Engineer: The target is the Gins51 C-terminal domain-containing protein from Nitrososphaerota.

Target sequence: MSDNPEKDVYDVLNELWRKELESEGLIKLPEDLARKLKEYIGSLKHYLKVSDKETLSAEIKEAAVEAVSRLVRELFELRLRKILRHVLNNTQPENLFQFEMRFYPNLLKLIQDYREDVEEMATAVAYQDWEQVKSRYEVVSFLKDVDQIVGPNLEVYGPFKAGDVASLPAETARNLELASVVRIIKVLEPRI

Starting minibinder: SRRERLIERLASYKGKVDEERYKKLQKLSDRELDDLIIYKIRGKGLPDSEEEAEEFVEEFYKSL

Structure prediction before any mutation:
């Protein structure tokens, strides 16, 4: 009787389900499980498609299909819960099955995006200022005569003469300071 | 429901529903009923005709 595909499929699924239920981690599923399920369910549904669905034989075959289908859903529901636990705990699952290999990285990215949004909300003050930090300007005094300068936003500055004071993008001002072309002037803020 | 209809057919002998068997099957979870049906399929095979289906149900009935 081990040669009967219907018996083998249900018994295999039931044993896999039991092992999955008892294991903390994902169990290794047989590589041919999807093929065996397709063959079993497909043959029964083909029979049901071409037969009178009110017959007793059709009802028994439909019950067999439902029994296998329910066990597949239960097995993969157990596995989904474990996959979700791995995503939430930032641990890499082993033994992902075929479609789960594509599912897991997509789910991981969605959860990471969600957590990033939560962090943005939790630190809203810091995020509010980050664009201003990137566009910060410095006041400089020119040490040498300088021809026209093109800044990072294609803005044109100059020309300048030695002794001139100007406001430049911070990165430009720093580069010119490193080249001994300007001196950055520290602006003191009043205390209140 | 489809479940109740199936149980009624499995608890029937010669067109008559046996109430004791019907109630026994009604108490089963979906999973327990699945197990019983598949167990019988393992022993008898899936029916390919109405005659085989009636034999399946008769043997299922008698095993209850």
């Amino acid at each position: 009787m081990s040669d009967n595909p219907e018996k083998d499929v249900y018994d295999v699924l039931n044993e896999l389900w039991r092992k999955e239920l008892e294991s903390e981690g994902l169990i290794k599923l047989p590589e041919d499980l999807a093929r065996k399920l397709k063959e079993y369910i497909g043959s029964l549904k083909h029979y049901l498609k071409v037969s009178d669905k009110e017959t007793l034989s059709a009802e028994i075959k439909e019950a067999a299909v439902e029994a296998v289908s329910r066990l597949v859903r239960e097995l993969f529901e157990l596995r989904l819960r474990k996959i979700l636990r791995h995503v939430l705990n930032n641990t890499q699952p082993e033994n992902l099955f075929q479609f789960e290999m594509r599912f897991y990285p997509n789910l991981l990215k969605l959860i990471q995006d969600y957590r990033e949004d939560v962090e943005e909300m939790a630190t809203a003050v810091a995020y509010q200022d980050w664009e201003q930090v990137k566009s910060r300007y410095e006041v400089v005094s020119f040490l040498k005569d300088v021809d026209q300068i093109v800044g990072p936003n294609l803005e044109v500055y100059g020309p300048f003469k030695a002794g001139d004071v100007a406001s430049l993008p911070a990165e430009t001002a720093r580069n010119l300071e490193l080249a001994s072309v300007v001196r950055i002037i520290k602006v003191l803020e009043p205390r209140i | 429901s489809r479940r109740e209809r199936l149980i009624e057919r499995l608890a029937s002998y010669k067109g008559k529903v046996d109430e004791e068997r019907y109630k026994k099957l009604q108490k089963l979870s979906d999973r327990e009923l699945d197990d019983l049906i598949i167990y019988k399929i393992r022993g008898k095979g899936l029916p390919d005709s109405e005659e085989e289906a009636e034999e399946f149900v008769e043997e299922f009935y008698k095993s209850l």

Analyst: However plausible, the structures and binding effects here are computed, not measured.

Engineer: What does Arg31Phe/Ile41Gln/Phe56Gln do to the binder?

Analyst: The modelled interface deteriorates sharply. In the starting design, Arg31 on binder helix 3 hydrogen-bonds to target Asn14, rests against Trp17 and forms a salt bridge with Glu74. Ile41 grazes target Ala64, and Phe56 on helix 4 covers target Ile60. The mutant cannot be placed reliably, so the loss of charge pairing and hydrophobic cover is only a likely explanation.

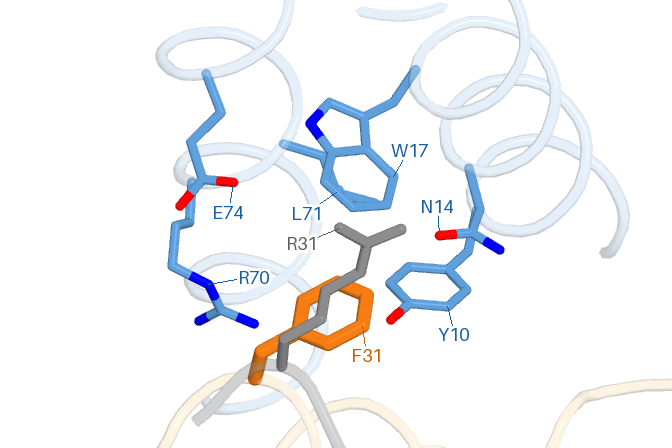
Arg31Phe near target Asn14, Trp17 and Glu74, with the old side chain gray, the new one orange and target residues blue. Each close-up shows one of several predicted models, with close polar atoms joined by dashes; a bond that most other predictions lack is treated as absent in the text.

Engineer: How about Asp30Glu/Asp34Glu/Val57Asp?

Analyst: Computed binding is essentially unchanged, and the start remains the baseline. Both helix 3 aspartates pair with target Arg70, but of the longer glutamates only Glu34 does. On helix 4, position 57 trades packing against target Leu56 for polar bonds to target Tyr47 and Lys61. The binder sits differently, and the new contacts may offset the losses.

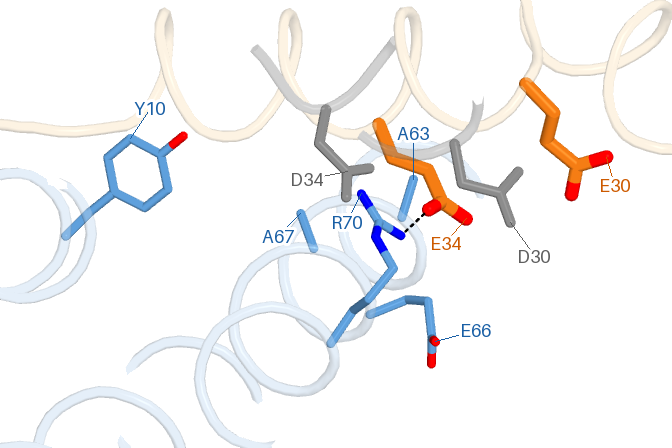
Asp30Glu/Asp34Glu near target Ala63, Glu66 and Arg70.

Engineer: And Asp35Asn/Arg42Lys, both on helix 3?

Analyst: The modelled interface improves, making this the baseline. Asn35 keeps the hydrogen bond to target Tyr10. Lys42 keeps the salt bridge to target Asp11 and lies against that residue, whereas arginine lies against target Lys7. Binder Arg9 also gains a hydrogen bond to the backbone of target Glu54. The shorter lysine may fit better, but neither swap is tested alone.

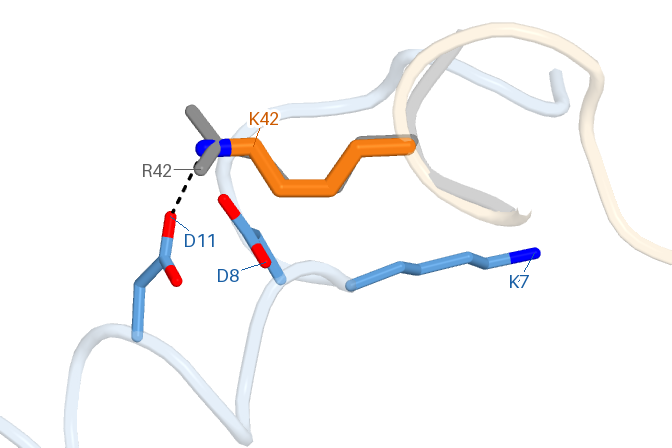
Arg42Lys beside target Lys7, Asp8 and Asp11.

Engineer: What happens with Ile41Leu/Lys42Leu/Pro47Asn?

Analyst: Computed binding goes down steeply. Leu42 has no charge to pair with target Asp11, and Leu41 finds no lasting partner. Pro47, in the binder's loop, normally nestles against target Ser57 and Ile60 and makes a backbone hydrogen bond to Lys61; asparagine retains none of this. The binder shifts, plausibly because two anchors go at once.

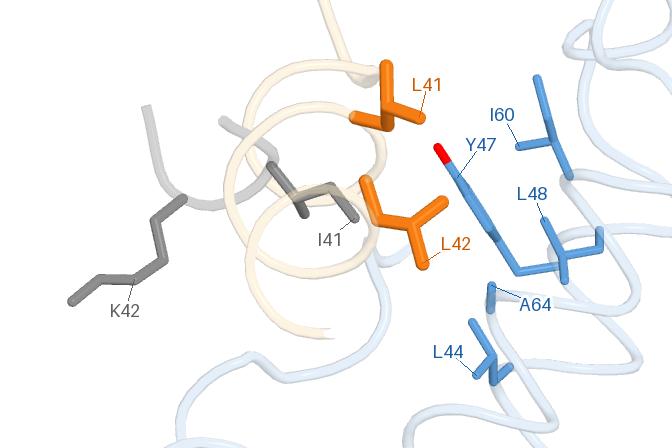
Ile41Leu/Lys42Leu near target Leu44, Leu48 and Ala64, with the old binder laid onto the new pose.

Engineer: What about Arg31Phe/Asp34Trp?

Analyst: That pair is predicted to impair binding severely. In the baseline, Arg31 pairs with target Glu74 and Asp34 with target Arg70. Bulky, neutral rings can replace neither salt bridge, which probably matters, though no dependable bound structure emerges to confirm it.

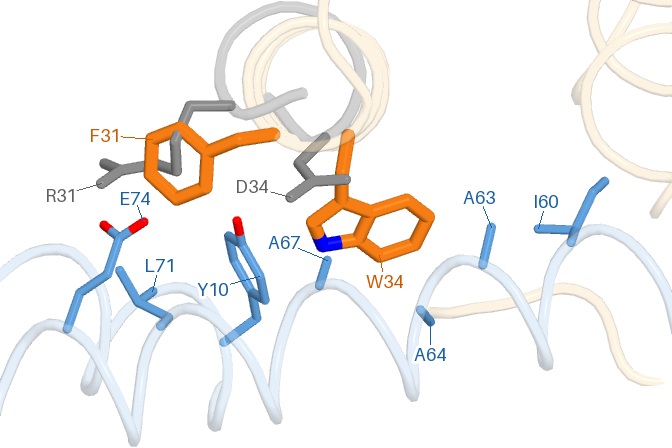
Arg31Phe/Asp34Trp near target Tyr10, Ala67 and Glu74.

Engineer: How does Asn35Tyr/Glu50Lys fare?

Analyst: It is far inferior by the score. Glu50 on helix 4 hydrogen-bonds to target Ser57 and to the backbone of Leu56 and Ser57, at the start of a target helix. Exposed backbone amides there suit a carboxylate, and lysine makes no stable contact. Tyr35 also loses the hydrogen bond to target Tyr10, so both swaps may contribute.

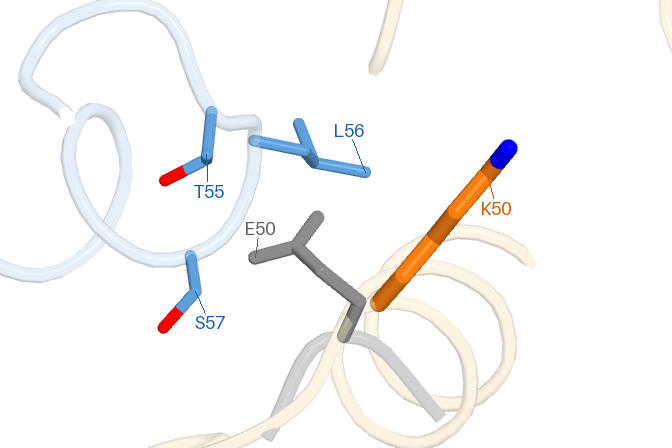
Glu50Lys beside target Thr55, Leu56 and Ser57.

Engineer: And Asn35Ser/Ile38Leu?

Analyst: The modelled interaction gets much weaker. Local contacts don't explain it: Ser35 still bonds to target Tyr10, and Leu38, on helix 3, touches target Tyr10, Ala64 and Ala67. Elsewhere, binder Ile37 leaves target Ala63 and binder Pro47 leaves target Ser57, hinting at a poorer overall fit.

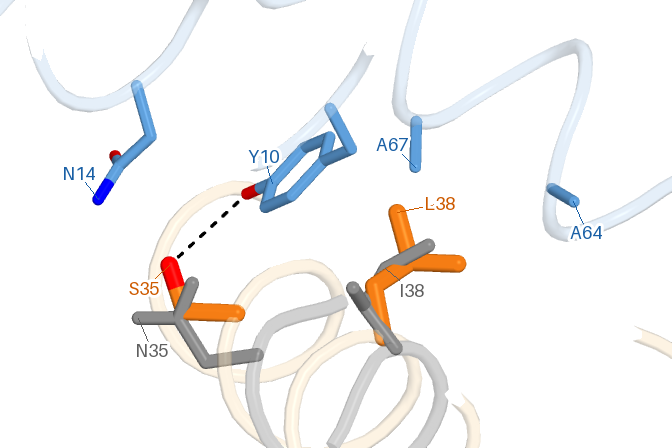
Asn35Ser/Ile38Leu near target Tyr10, Ala64 and Ala67.

Engineer: What comes of Lys42Tyr/Asp48Thr?

Analyst: Computed binding goes down. Two salt bridges disappear, from Lys42 to target Asp11 and from the binder loop's Asp48 to target Lys61. Tyr42 has no consistent partner and Thr48 only brushes the target, so neither appears to repay the lost charge pairing.

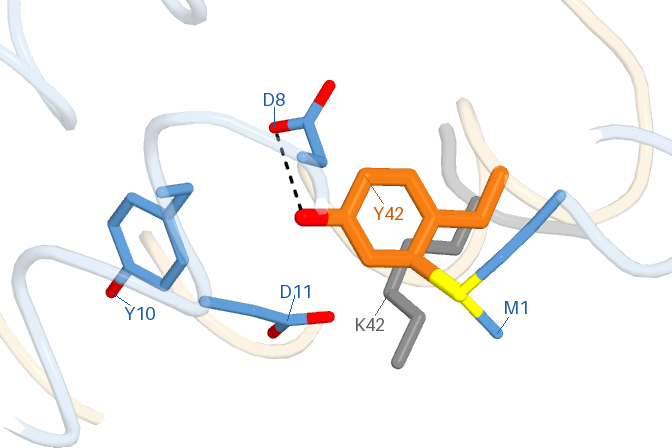
Lys42Tyr near target Asp8, Tyr10 and Asp11.

Engineer: What about Lys42Phe/Ala53Ser?

Analyst: The modelled interface deteriorates greatly. The bridge to target Asp11 goes, and Phe42 settles against target Ile60, Lys61 and Ala64 as the binder shifts. Binder Pro47 loses its hold on that area, perhaps displaced by the ring. On helix 4, polar Ser53 gives up alanine's packing against target Leu56 and Ser57.

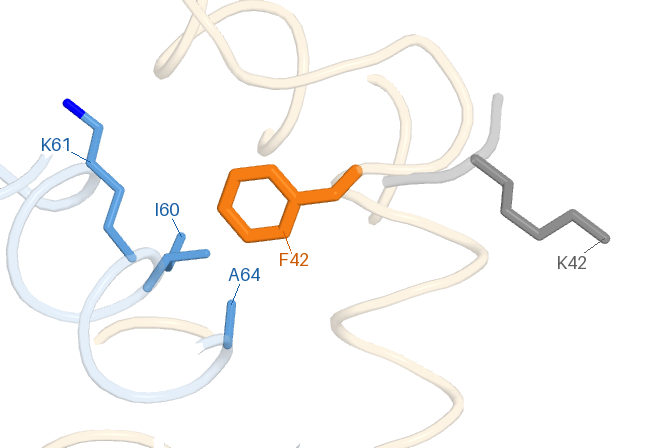
Lys42Phe near target Ile60, Lys61 and Ala64, with the old binder laid onto the new pose.

Engineer: How does Arg9Gln/Ala53Val compare?

Analyst: By the score it is far inferior, and its placement is uncertain. Arg9 on helix 1 normally pairs with target Glu59, lies along Leu56 and bonds to the Glu54 backbone. Glutamine lacks that charge and reach, while branched Val53 might crowd target Leu56 and Ser57.

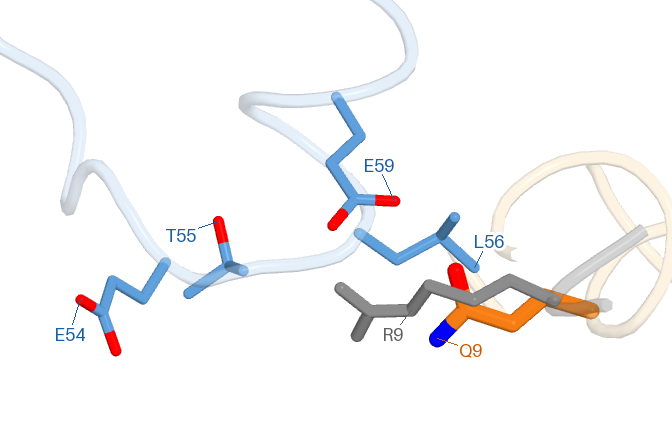
Arg9Gln beside target Glu54, Leu56 and Glu59.

Engineer: And Arg31Ile/Ile38Leu?

Analyst: Computed binding goes down heavily, with no trustworthy complex to inspect. Isoleucine cannot reproduce Arg31's hydrogen bonds to target Tyr10 and Asn14 or its bridge to Glu74. Leu38 also appears in an earlier losing mutant, so the blame may be shared.

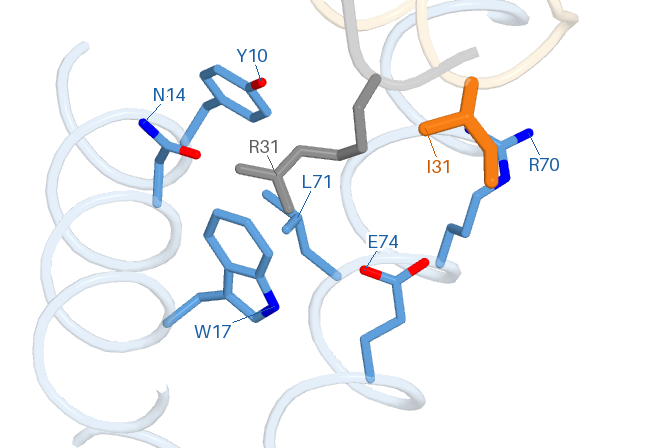
Arg31Ile near target Tyr10, Asn14 and Glu74.

Engineer: What does Asn35Gln/Ile38Phe/Ala53Lys do?

Analyst: It is predicted to impair binding greatly. All three side chains grow: position 35 beside target Tyr10, 38 against target Tyr10 and Ala67, and 53 against target Leu56 and Ser57. Crowding is a reasonable guess, but the mutant's bound geometry is too uncertain to tell.

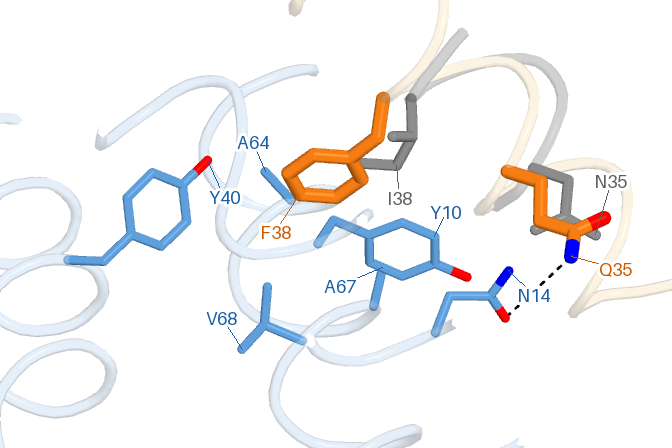
Asn35Gln/Ile38Phe near target Tyr10, Asn14 and Ala67.

Engineer: How about Ile38Met/Phe56Leu?

Analyst: The modelled interaction gets stronger, and this becomes the baseline. Met38 keeps the packing against target Tyr10 and Ala67 and adds Ala64, suggesting that a flexible, unbranched chain suits this patch. Binder Leu56 still covers target Ile60. Binder Tyr39 now engages target Tyr10 and Asn14, although binder Arg5 and Asp30 each lose a salt bridge. This comparison cannot separate the two swaps.

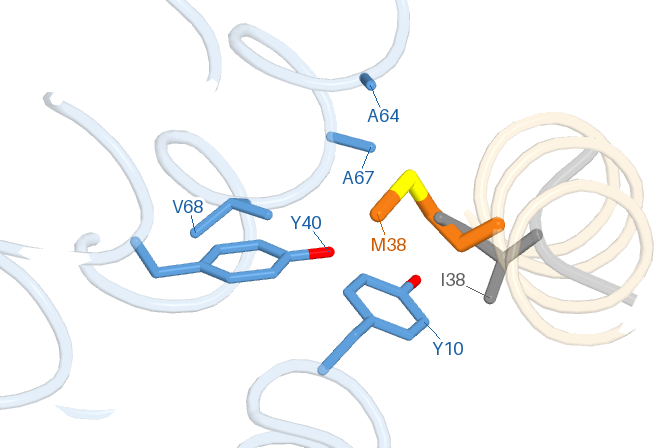
Ile38Met among target Tyr10, Ala64 and Ala67.

Engineer: What happens with Asp30Ala/Met38Val/Tyr39Leu?

Analyst: The modelled interface deteriorates badly. These helix 3 swaps shorten the side chain touching target Arg70, shrink the one spanning target Tyr10, Ala64 and Ala67, and remove the hydroxyl available to target Asn14. Lost reach may be the cause, though the prediction settles on no reliable arrangement.

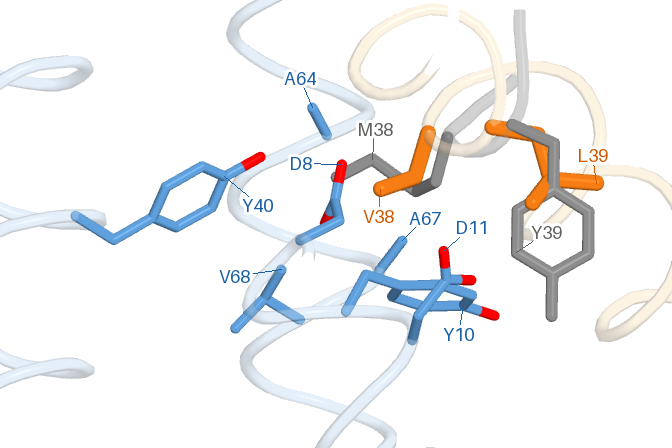
Met38Val/Tyr39Leu near target Tyr10, Ala64 and Ala67.

Engineer: And Arg31Val/Ile41Ser?

Analyst: The modelled interaction gets weaker. Val31 merely skims target Arg70, giving up arginine's contact with target Trp17 and its bridge to Glu74. Small, polar Ser41 loses the packing that isoleucine makes against target Ile60 in this baseline. Either loss could account for the decline.

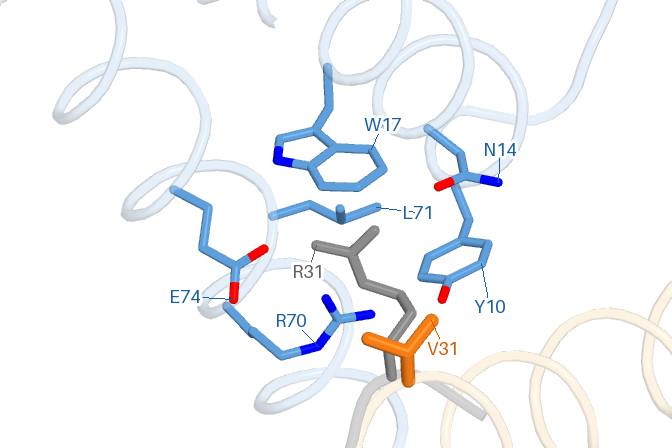
Arg31Val near target Trp17, Arg70 and Glu74.

Engineer: How does Arg2Asn/Asn35Asp/Leu56Phe fare?

Analyst: It is superior by the score and becomes the baseline. Two swaps restore starting residues, with Asp35 still bonding to target Tyr10 and Phe56 still covering target Ile60. On helix 1, Asn2 drops arginine's bridge to target Glu66, so the swapped positions show no obvious gain. The benefit may lie elsewhere: binder Arg5 and Asp30 regain bridges to target Glu59 and Arg70, and binder Ile37 returns to target Ala63, although binder Tyr39 loses its contacts.

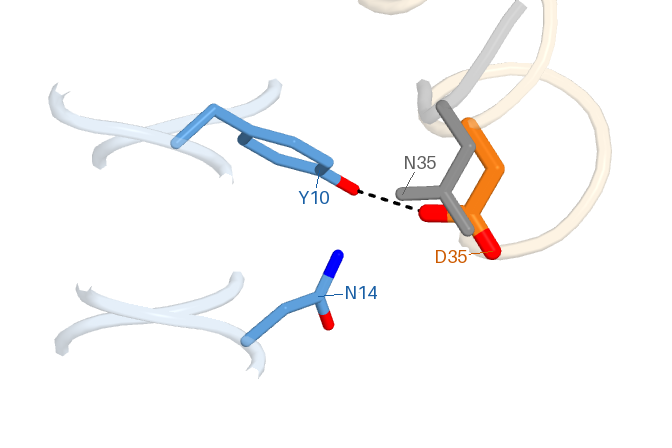
Asn35Asp beside target Tyr10 and Asn14.

Engineer: What about Met38Ile/Lys42Arg?

Analyst: Computed binding goes down sharply. Restoring these starting residues shows that Met38 and Lys42 matter to the prediction, without revealing each one's share. The contacts explain little: Ile38 touches the same target residues as methionine, and Arg42 still pairs with target Asp11. Only the packing against Asp11 and binder Arg9's bond to the target Glu54 backbone disappear.

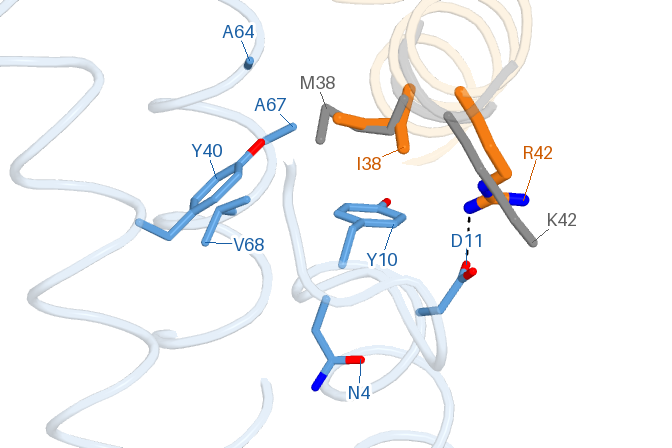
Met38Ile/Lys42Arg near target Tyr10, Asp11, Ala64 and Ala67.

Engineer: And Arg9Ala/Phe56Leu?

Analyst: That mutant is inferior by the score. Ala9 still touches target Glu59 but loses the salt bridge, along with the contacts to target Glu54 and Leu56. Binder Leu56 keeps its place against target Ile60 and also appears in an earlier improvement, so Arg9Ala is the likelier cause, though it is not isolated.

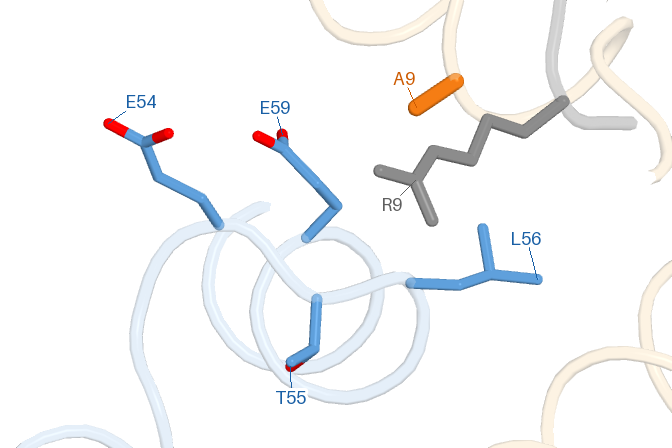
Arg9Ala beside target Glu54, Leu56 and Glu59.

Engineer: Which design is best overall?

Analyst: The baseline reached with Arg2Asn/Asn35Asp/Leu56Phe. Its net difference from the start is Arg2Asn/Ile38Met/Arg42Lys. It is far superior to the start by the score, and its interface is predicted with confidence.

Final sequence: SNRERLIERLASYKGKVDEERYKKLQKLSDRELDDLIMYKIKGKGLPDSEEEAEEFVEEFYKSL

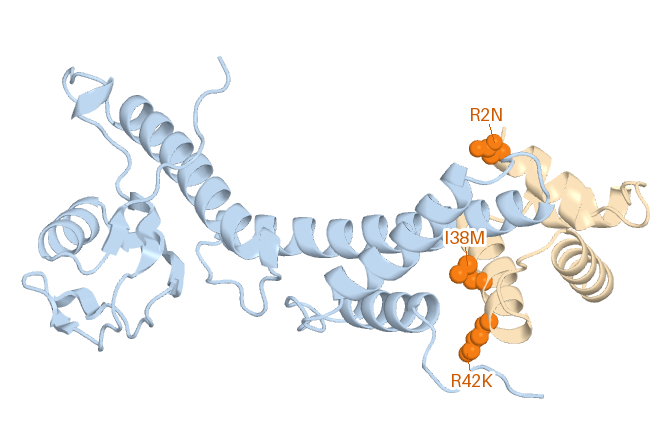
The final complex, with the target pale blue, the binder pale orange and the side chains changed by Arg2Asn/Ile38Met/Arg42Lys as orange spheres.

Engineer: What does this target want from a binder?

Analyst: The predictions favor a hydrophobic center bordered by matched charges. On binder helix 3, that means flexible Met38 against target Tyr10, Ala64 and Ala67, together with Lys42 at target Asp11. Arg31 pairs with target Glu74, acids at 30 and 34 face target Arg70, and aspartate or asparagine at 35 bonds to target Tyr10.

Around the start of the target helix bearing Leu56, they favor binder Arg9 for target Glu59, Pro47 and Asp48 for target Lys61, and Glu50 for the exposed backbone. A small Ala53 and a hydrophobic residue at binder position 56 complete the packing.

They disfavor replacing the charges at binder positions 31 and 42 with hydrophobic or aromatic groups, reversing the charge at 50, removing Arg9 or enlarging Ala53. Mutants with leucine, valine or phenylalanine at 38 also fare poorly. Every mutant combines swaps, so these preferences for single positions remain inferences.